# A minibinder for bacterial thiol peroxidase

## The starting design

The target is a bacterial thiol peroxidase, an enzyme that reduces peroxides.

Target sequence: MAQVTFKNNPVTLVGNEVKVGEKAPDFTVLANDLSPVTLKDSEGKVRLFSVVPSLDTGVCDAQTRRFNEEVVALGDGVAFYTISVDLPFAQKRWCAAAGLEGVHTVSDHKELSFGKAYGVYMEELRLLARSVFVIDKEGTVTYVEYVSEGTSHPDYDAAIEAVKALI

Starting binder, 80 residues: GREEFERIFNTEFFQDVADEFFSDQGLDKDEYLDDFFEFMYDVYLEFIRLYGNDDYDDFVDYFRENEEDILEFFLYIIRN

Predicted structure:
Amino acid sequence: MAQVTFKNNPVTLVGNEVKVGEKAPDFTVLANDLSPVTLKDSEGKVRLFSVVPSLDTGVCDAQTRRFNEEVVALGDGVAFYTISVDLPFAQKRWCAAAGLEGVHTVSDHKELSFGKAYGVYMEELRLLARSVFVIDKEGTVTYVEYVSEGTSHPDYDAAIEAVKALI
Amino acid sequence: GREEFERIFNTEFFQDVADEFFSDQGLDKDEYLDDFFEFMYDVYLEFIRLYGNDDYDDFVDYFRENEEDILEFFLYIIRN
């Protein structure tokens, strides 16, 4: 039931809204080398899922860089994924150019598995809605933000405090 | 948009790409051309998002620079 806008226009979110206290839905996304990535790949870690409409926009770039900075400072107990429907080779090119060490860019393009499982697929735009999820080591959702206007920044401080509370 | 991409996809360049690709892979063009169109439309939309640009020659350059990765991903999609 999240209601969000993009460039101030209402968009239809497809999938199931995720709530704090729920078991995190599984998904299958693609790493840059086309290998599948699921929740099992981050087993035993706190997860920070940073969802962006597209990596090469200003807010998406800033979102990824800000979370990368904080995750690097927190050490190796956090699995940090940036999720978008960008094609895997485009994400690979972005990662190489950005030089960031903490982030794993993963693509939801093939199946929209993450988008539907987390209720973030914007049907009209065929992009994922800006959102942030924090998942504890046991797979329980502990923080959720569906950003109300998709061109606005998420609440970085709240998300990072949620991660810090779990490590 | 989609209409502009239909014109781009029907250029000699992209039709030759499709013909060579389907021949090299042993794939029936009539069976897969619609899927390839929709996939390449997603590639075109990605290009526009990444570069803020819809120029035909620039899109051709983008495709050429990434051709192996683009076509490999299409094969992955239709086989998985």
């Amino acid at each position: 039931m999240a209601q969000v806008t993009f460039k101030n226009n209402p968009v239809t979110l497809v999938g199931n809204e995720v709530k704090v206290g729920e078991k995190a839905p599984d998904f299958t996304v693609l790493a840059n080398d086309l290998s599948p990535v699921t929740l099992k790949d981050s087993e035993g870690k706190v997860r920070l899922f940073s969802v962006v409409p597209s990596l090469d926009t200003g807010v998406c770039d800033a979102q990824t860089r800000r979370f990368n900075e904080e995750v690097v400072a927190l050490g190796d107990g956090v699995a940090f994924y940036t999720i978008s429907v960008d094609l895997p080779f485009a994400q690979k090119r972005w990662c190489a150019a950005a030089g960031l060490e903490g982030v794993h860019t993963v693509s939801d393009h093939k199946e929209l598995s993450f988008g539907k499982a987390y209720g973030v697929y914007m049907e009209e735009l065929r992009l994922l809605a800006r959102s942030v999820f924090v998942i504890d080591k046991e797979g329980t959702v502990t923080y959720v933000e569906y950003v109300s206007e998709g061109t606005s920044h998420p609440d970085y401080d709240a998300a990072i405090e949620a991660v810090k509370a779990l490590i | 948009g989609r209409e502009e991409f239909e014109r781009i996809f029907n250029t000699e360049f992209f039709q030759d790409v499709a013909d060579e690709f389907f021949s090299d892979q042993g794939l029936d063009k009539d069976e897969y051309l619609d899927d390839f169109f929709e996939f390449m439309y997603d590639v075109y939309l990605e290009f526009i998002r990444l570069y803020g640009n819809d120029d035909y020659d620039d899109f051709v350059d983008y495709f050429r620079e990434n051709e192996e990765d683009i076509l490999e991903f299409f094969l992955y999609i239709i086989r998985n």

The binder meets the target through helices 3 and 4. Helix 3 lies along the target loop carrying Asp86 and Leu87, and also reaches Asp56, His109 and Arg126. Helix 4 runs from the target's helical residues Phe89 and Arg93 to its strand residues Leu30 and Leu34.

All structures and binding effects here are computed estimates, and only experiments could confirm them. Each trial makes one substitution in the parent sequence, meaning the best design up to that point.

## The target's Asp86 to Ala90 stretch

Trial 1 puts aspartate in place of the binder's Glu46, which rests against the target's Asp86 and Ala90, close to the like charge of Asp86. Predicted binding is much weaker, and no reliable pose emerges. Aspartate keeps the negative charge on a shorter side chain, so it may lose packing without escaping the repulsion.

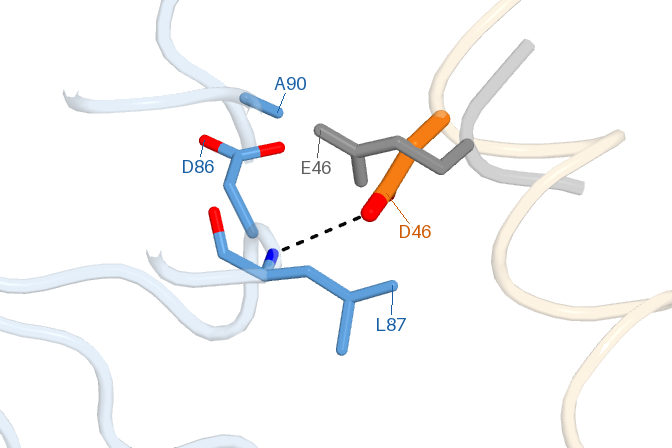
Aspartate in place of Glu46 near the target's Asp86, Leu87 and Ala90, with the old side chain gray, the new one orange and target residues blue. Dashes in these pictures mark polar contacts in a single prediction; the text counts only contacts that most of the models share.

In trial 2, glutamate goes in place of the binder's Ile70, which touches the target's Phe89. The variant comes out far behind in the prediction. Its position on the target is uncertain, but a charged group is plausibly a poor partner for the nonpolar ring.

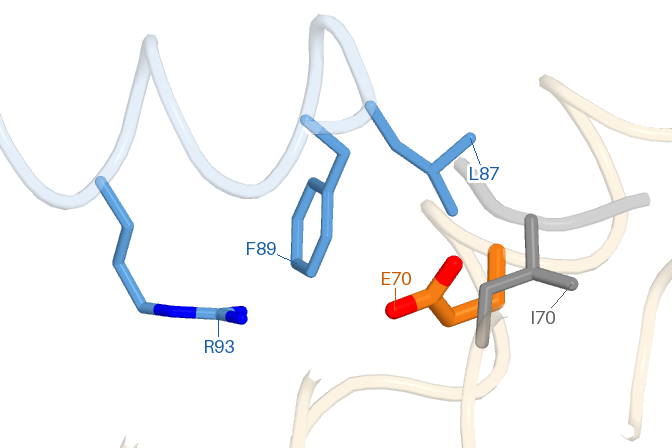
Glutamate in place of Ile70, with the target's Leu87, Phe89 and Arg93.

Trial 3 tests tyrosine in place of the binder's Val43, a neighbor of the target's Leu87. This is predicted to diminish binding sharply. No dependable pose is found, though the ring may simply be too large for the space valine fills.

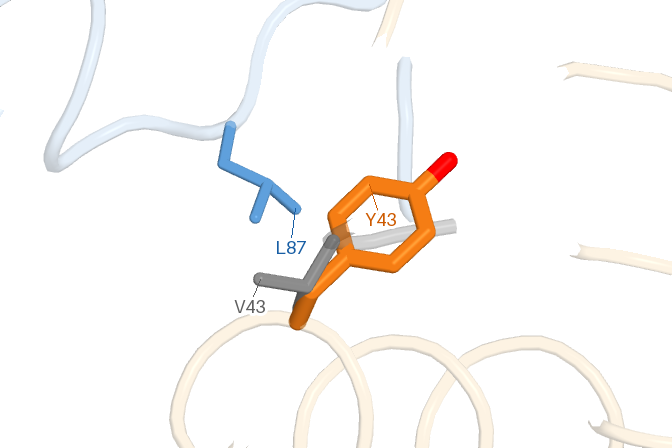
Tyrosine in place of Val43, beside the target's Leu87.

Trial 4 has arginine in place of the binder's Glu46, reversing the charge next to the target's Asp86 and Ala90. Predicted binding is far weaker, with no convincing placement of the binder. An opposite charge is apparently not enough, perhaps because the site cannot house so long a side chain.

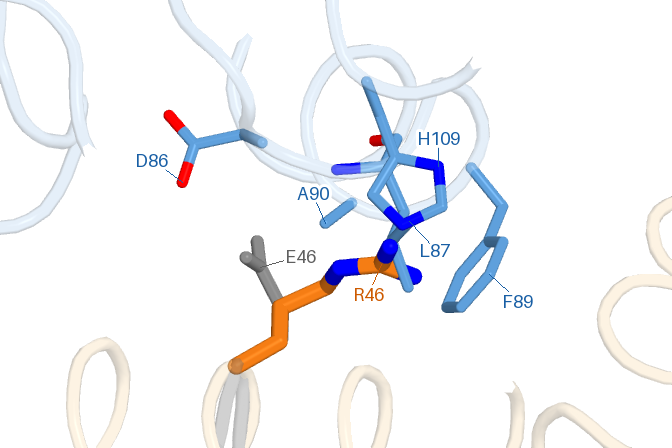
Arginine in place of Glu46, laid onto the parent's pose, with the target's Asp86, Leu87, Phe89, Ala90 and His109.

Trial 5 uses valine in place of the binder's Ile70, against the target's Phe89. Predicted binding is about the same, and the parent sequence is kept. Valine still touches the ring. Together with the glutamate result, this suggests that nonpolar character matters more here than exact size.

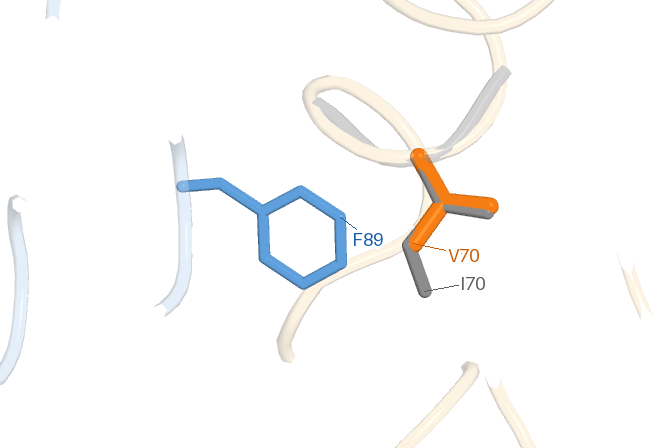
Valine in place of Ile70, next to the target's Phe89.

## The polar side of helix 3 and the surroundings of Phe89

Trial 6 places proline in place of the binder's Asp42, which hydrogen-bonds to the target's His109 and forms a salt bridge with Arg126. The design falls far behind in the prediction and has no trustworthy pose. Proline can make neither side-chain interaction, and it may also distort helix 3.

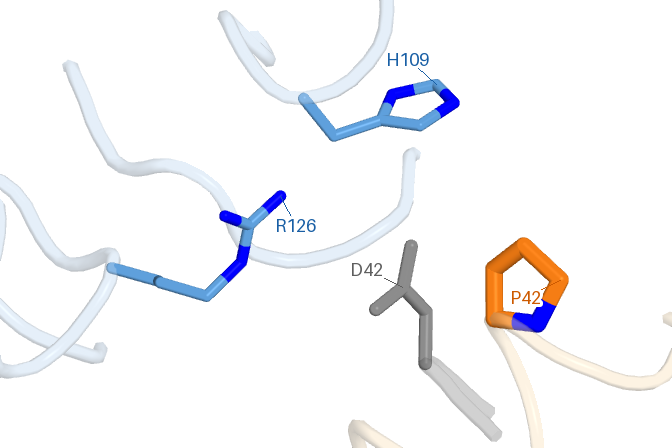
Proline in place of Asp42, with the target's His109 and Arg126.

With trial 7 comes methionine in place of the binder's Asp69, another residue touching the target's Phe89. The substitution is predicted to diminish binding. Methionine often suits aromatic neighbors, and without a reliable pose the contacts cannot explain the loss.

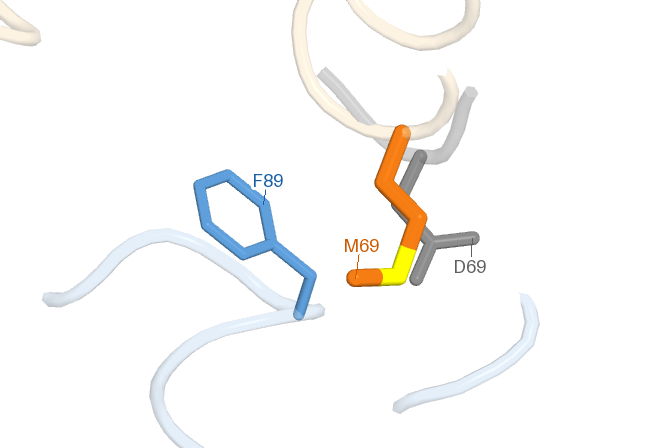
Methionine in place of Asp69, near the target's Phe89.

Trial 8 tries glutamine in place of the binder's Glu46, the acid lying against the target's Asp86 and Ala90. Predicted binding is much stronger, and this becomes the parent sequence. Gln46 keeps the packing and hydrogen-bonds to the target's Asp56, Asp86 and the backbone of Leu87. Elsewhere, the binder's Phe39 and Asp42 settle against the target's His109, and its Arg49 hydrogen-bonds to the target's Ser54. The likely reason is that glutamine has glutamate's reach, which aspartate and arginine do not match, while trading a repelling charge for an amide that donates hydrogen bonds.

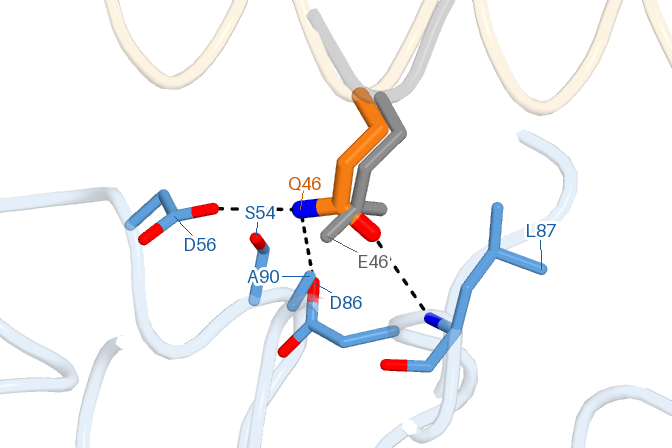
Glutamine in place of Glu46, with the target's Ser54, Asp56, Asp86, Leu87 and Ala90.

Trial 9 introduces valine in place of the binder's Asn66, which sits against the target's Phe89. It comes out behind in the prediction. Val66 touches both Phe89 and Arg93 on the target, but the binder's Tyr62 loses contact with Phe89. The branched side chain may be disturbing its neighbor's fit.

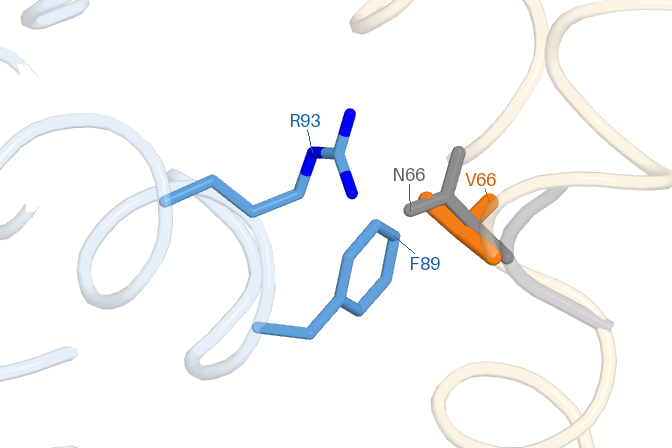
Valine in place of Asn66, with the target's Phe89 and Arg93.

In trial 10, threonine stands in place of the binder's Gln46, which touches the target's Ala90 and hydrogen-bonds to Asp56, Asp86 and the Leu87 backbone. Predicted binding is much weaker, and the pose becomes uncertain. Threonine is also neutral and polar, but is probably too short to reach those partners.

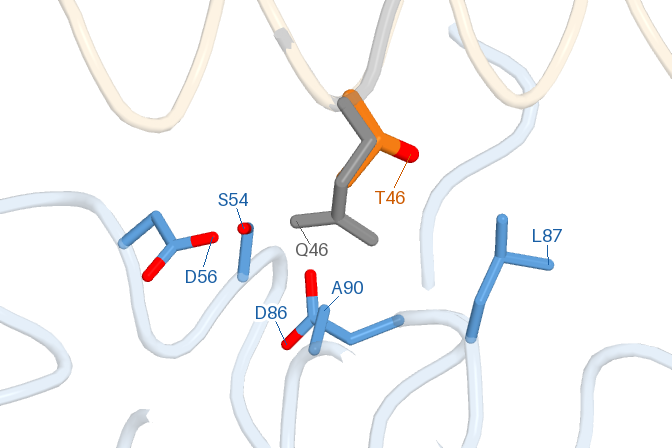
Threonine in place of Gln46, laid onto the parent's pose, with the target's Ser54, Asp56, Asp86, Leu87 and Ala90.

## From Leu34 and His109 across to Asp56

Trial 11 puts tryptophan in place of the binder's Phe73, which nestles among the target's Leu30, Leu34, Leu87, Pro88 and His109. A large drop in binding is predicted. Trp73 keeps the leucine and proline contacts but touches the target's Lys110 instead of His109. The binder's Phe39 also parts from His109, and its Ile77 from Lys110, suggesting that the larger ring pushes nearby contacts apart.

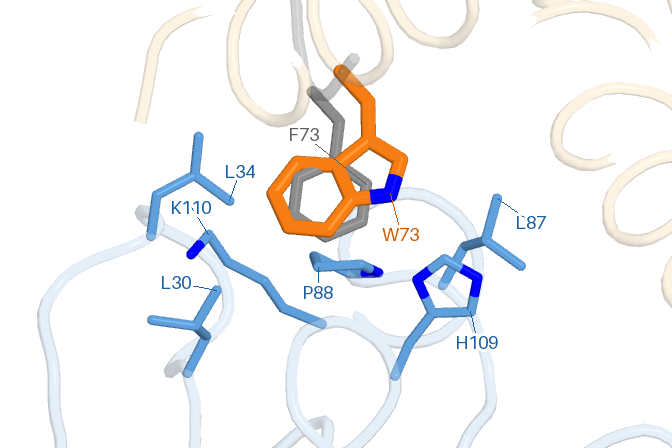
Tryptophan in place of Phe73, with the target's Leu30, Leu34, Leu87, Pro88, His109 and Lys110.

Trial 12 has aspartate in place of the binder's Leu50, which leans on the target's Asp56. The variant comes out ahead in the prediction and becomes the parent sequence, now carrying Gln46 and Asp50. Its own contacts do not explain the gain, since Asp50 lies near the like charges of the target's Asp56 and Asp86.

Other contacts shift, however. The binder's Phe39 moves from the target's His109 to Leu87, and its Val43 from Leu87 to Phe89. The binder's Asp69 gains a salt bridge with the target's Lys92, while Gln46 gives up its hydrogen bond to Asp56. This reseating may outweigh the repulsion.

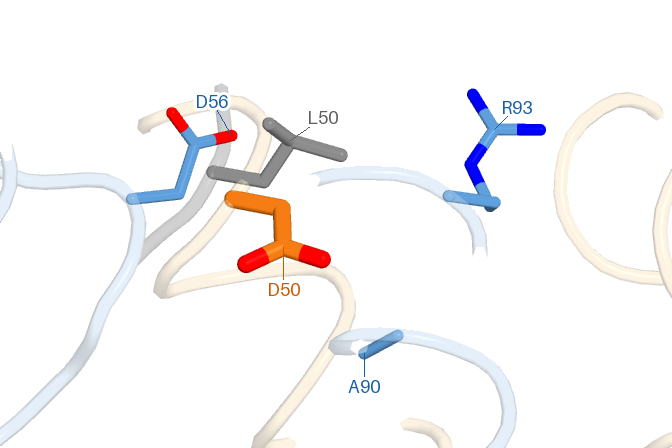
Aspartate in place of Leu50, with the target's Asp56, Ala90 and Arg93.

Trial 13 tests valine in place of the binder's Asp42, the partner of the target's His109 and Arg126. Predicted binding is far weaker. Val42 touches the target's Leu87 and His109 but makes no hydrogen bond or salt bridge, and the binder's Phe39 and Phe73 both lose Leu87. As with proline, removing the carboxylate is the likely cost.

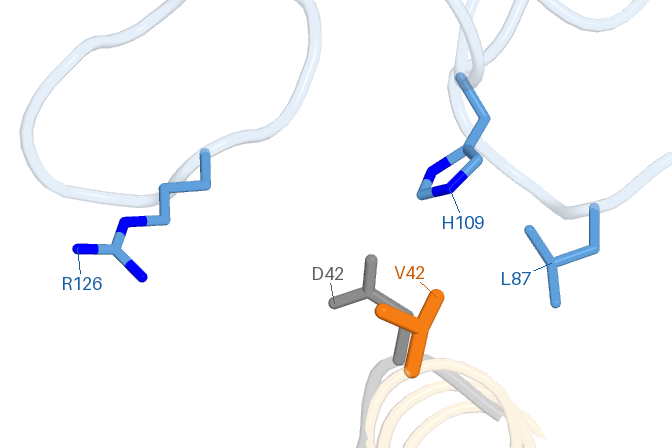
Valine in place of Asp42, with the target's Leu87, His109 and Arg126.

Trial 14 uses histidine in place of the binder's Phe73, in the pocket lined by the target's Leu30, Leu34, Leu87, Pro88 and His109. The prediction puts it behind the parent sequence. His73 retains only Leu34 and Pro88, and the binder's Phe39 loses the target's Leu87. The smaller, more polar ring seems to underfill the site.

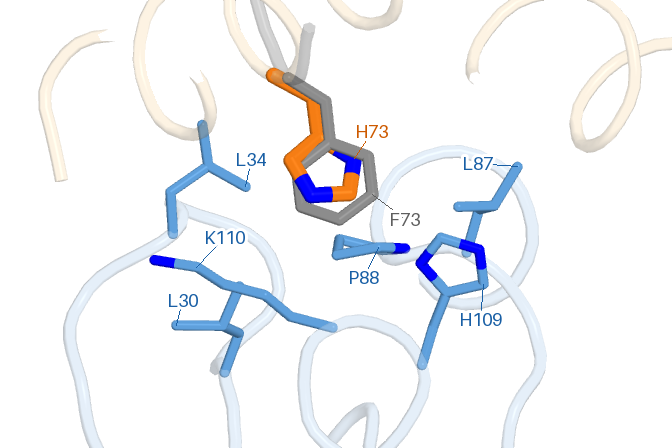
Histidine in place of Phe73, with the target's Leu30, Leu34, Leu87, Pro88, His109 and Lys110.

Trial 15 brings tyrosine in place of the binder's Phe73, among the same target leucines, Pro88 and His109. This is predicted to boost binding, and it joins Gln46 and Asp50 in the parent sequence. Tyr73 preserves all of phenylalanine's packing and adds hydrogen bonds to the target's His109 and the backbone of Lys110. Unlike tryptophan or histidine, it keeps the six-membered ring that appears to fit, while its hydroxyl finds partners at the pocket's polar rim.

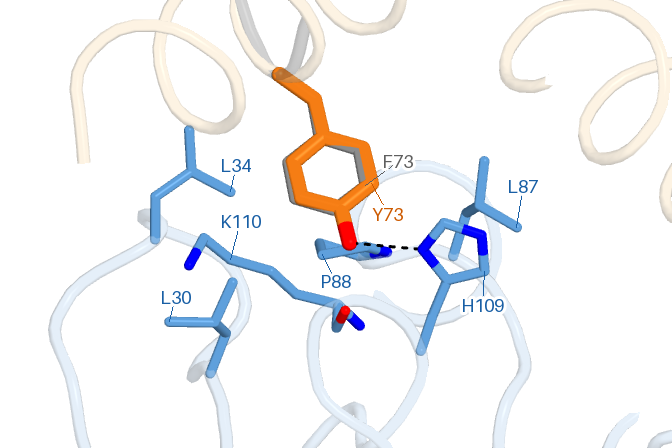
Tyrosine in place of Phe73, with the target's Leu30, Leu34, Leu87, Pro88, His109 and Lys110.

In trial 16, asparagine goes in place of the binder's Glu72, which rests on the target's Leu34. Predicted binding is essentially unchanged, so the parent sequence stays. Asn72 only grazes Leu34, which suggests that this contact contributes little.

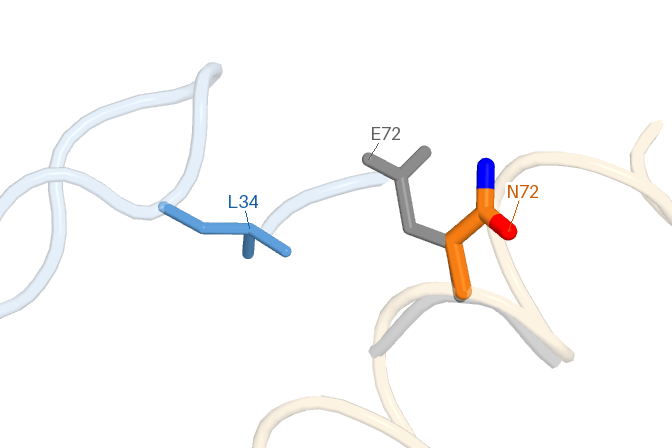
Asparagine in place of Glu72, beside the target's Leu34.

## The whole interface

The best design is the one from trial 15, with glutamine in place of Glu46, aspartate in place of Leu50 and tyrosine in place of Phe73. Its predicted binding is much stronger than that of the starting design, and its interface is modelled with confidence.

Final binder: GREEFERIFNTEFFQDVADEFFSDQGLDKDEYLDDFFEFMYDVYLQFIRDYGNDDYDDFVDYFRENEEDILEYFLYIIRN

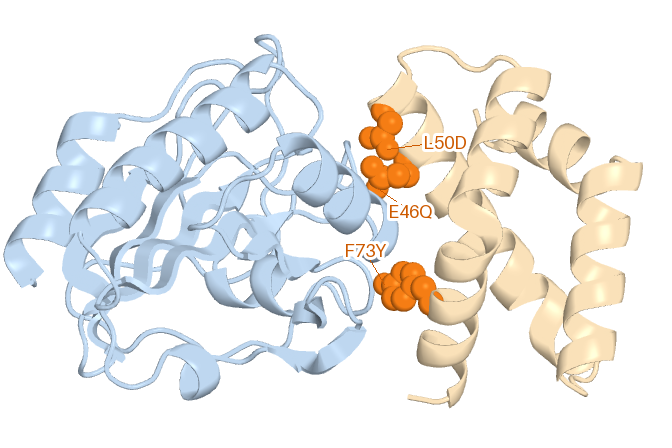
The final complex, with the target pale blue, the binder pale orange and the side chains that differ from the start as orange spheres.

The predictions favor a binder anchored at positions 42, 46 and 73. Position 42 suits aspartate, linking the target's His109 and Arg126. Position 46 calls for a neutral hydrogen-bond donor of glutamine's length, facing the target's Asp86 and Leu87 backbone. Position 73 prefers tyrosine, which fills the leucine-lined pocket and bonds to its rim.

Around the target's Phe89, they favor isoleucine or valine at binder position 70, asparagine over valine at 66, and aspartate over methionine at 69. The binder's Glu65 and Asp69 pair with the target's Arg93 and Lys92. Aspartate is preferred to leucine at 50, probably for indirect reasons, and 72 accepts glutamate or asparagine.

The choices to avoid, as predicted, are proline or valine at 42, tyrosine's bulk at 43, a charged or short side chain at 46, an acid at 70, and tryptophan or histidine at 73.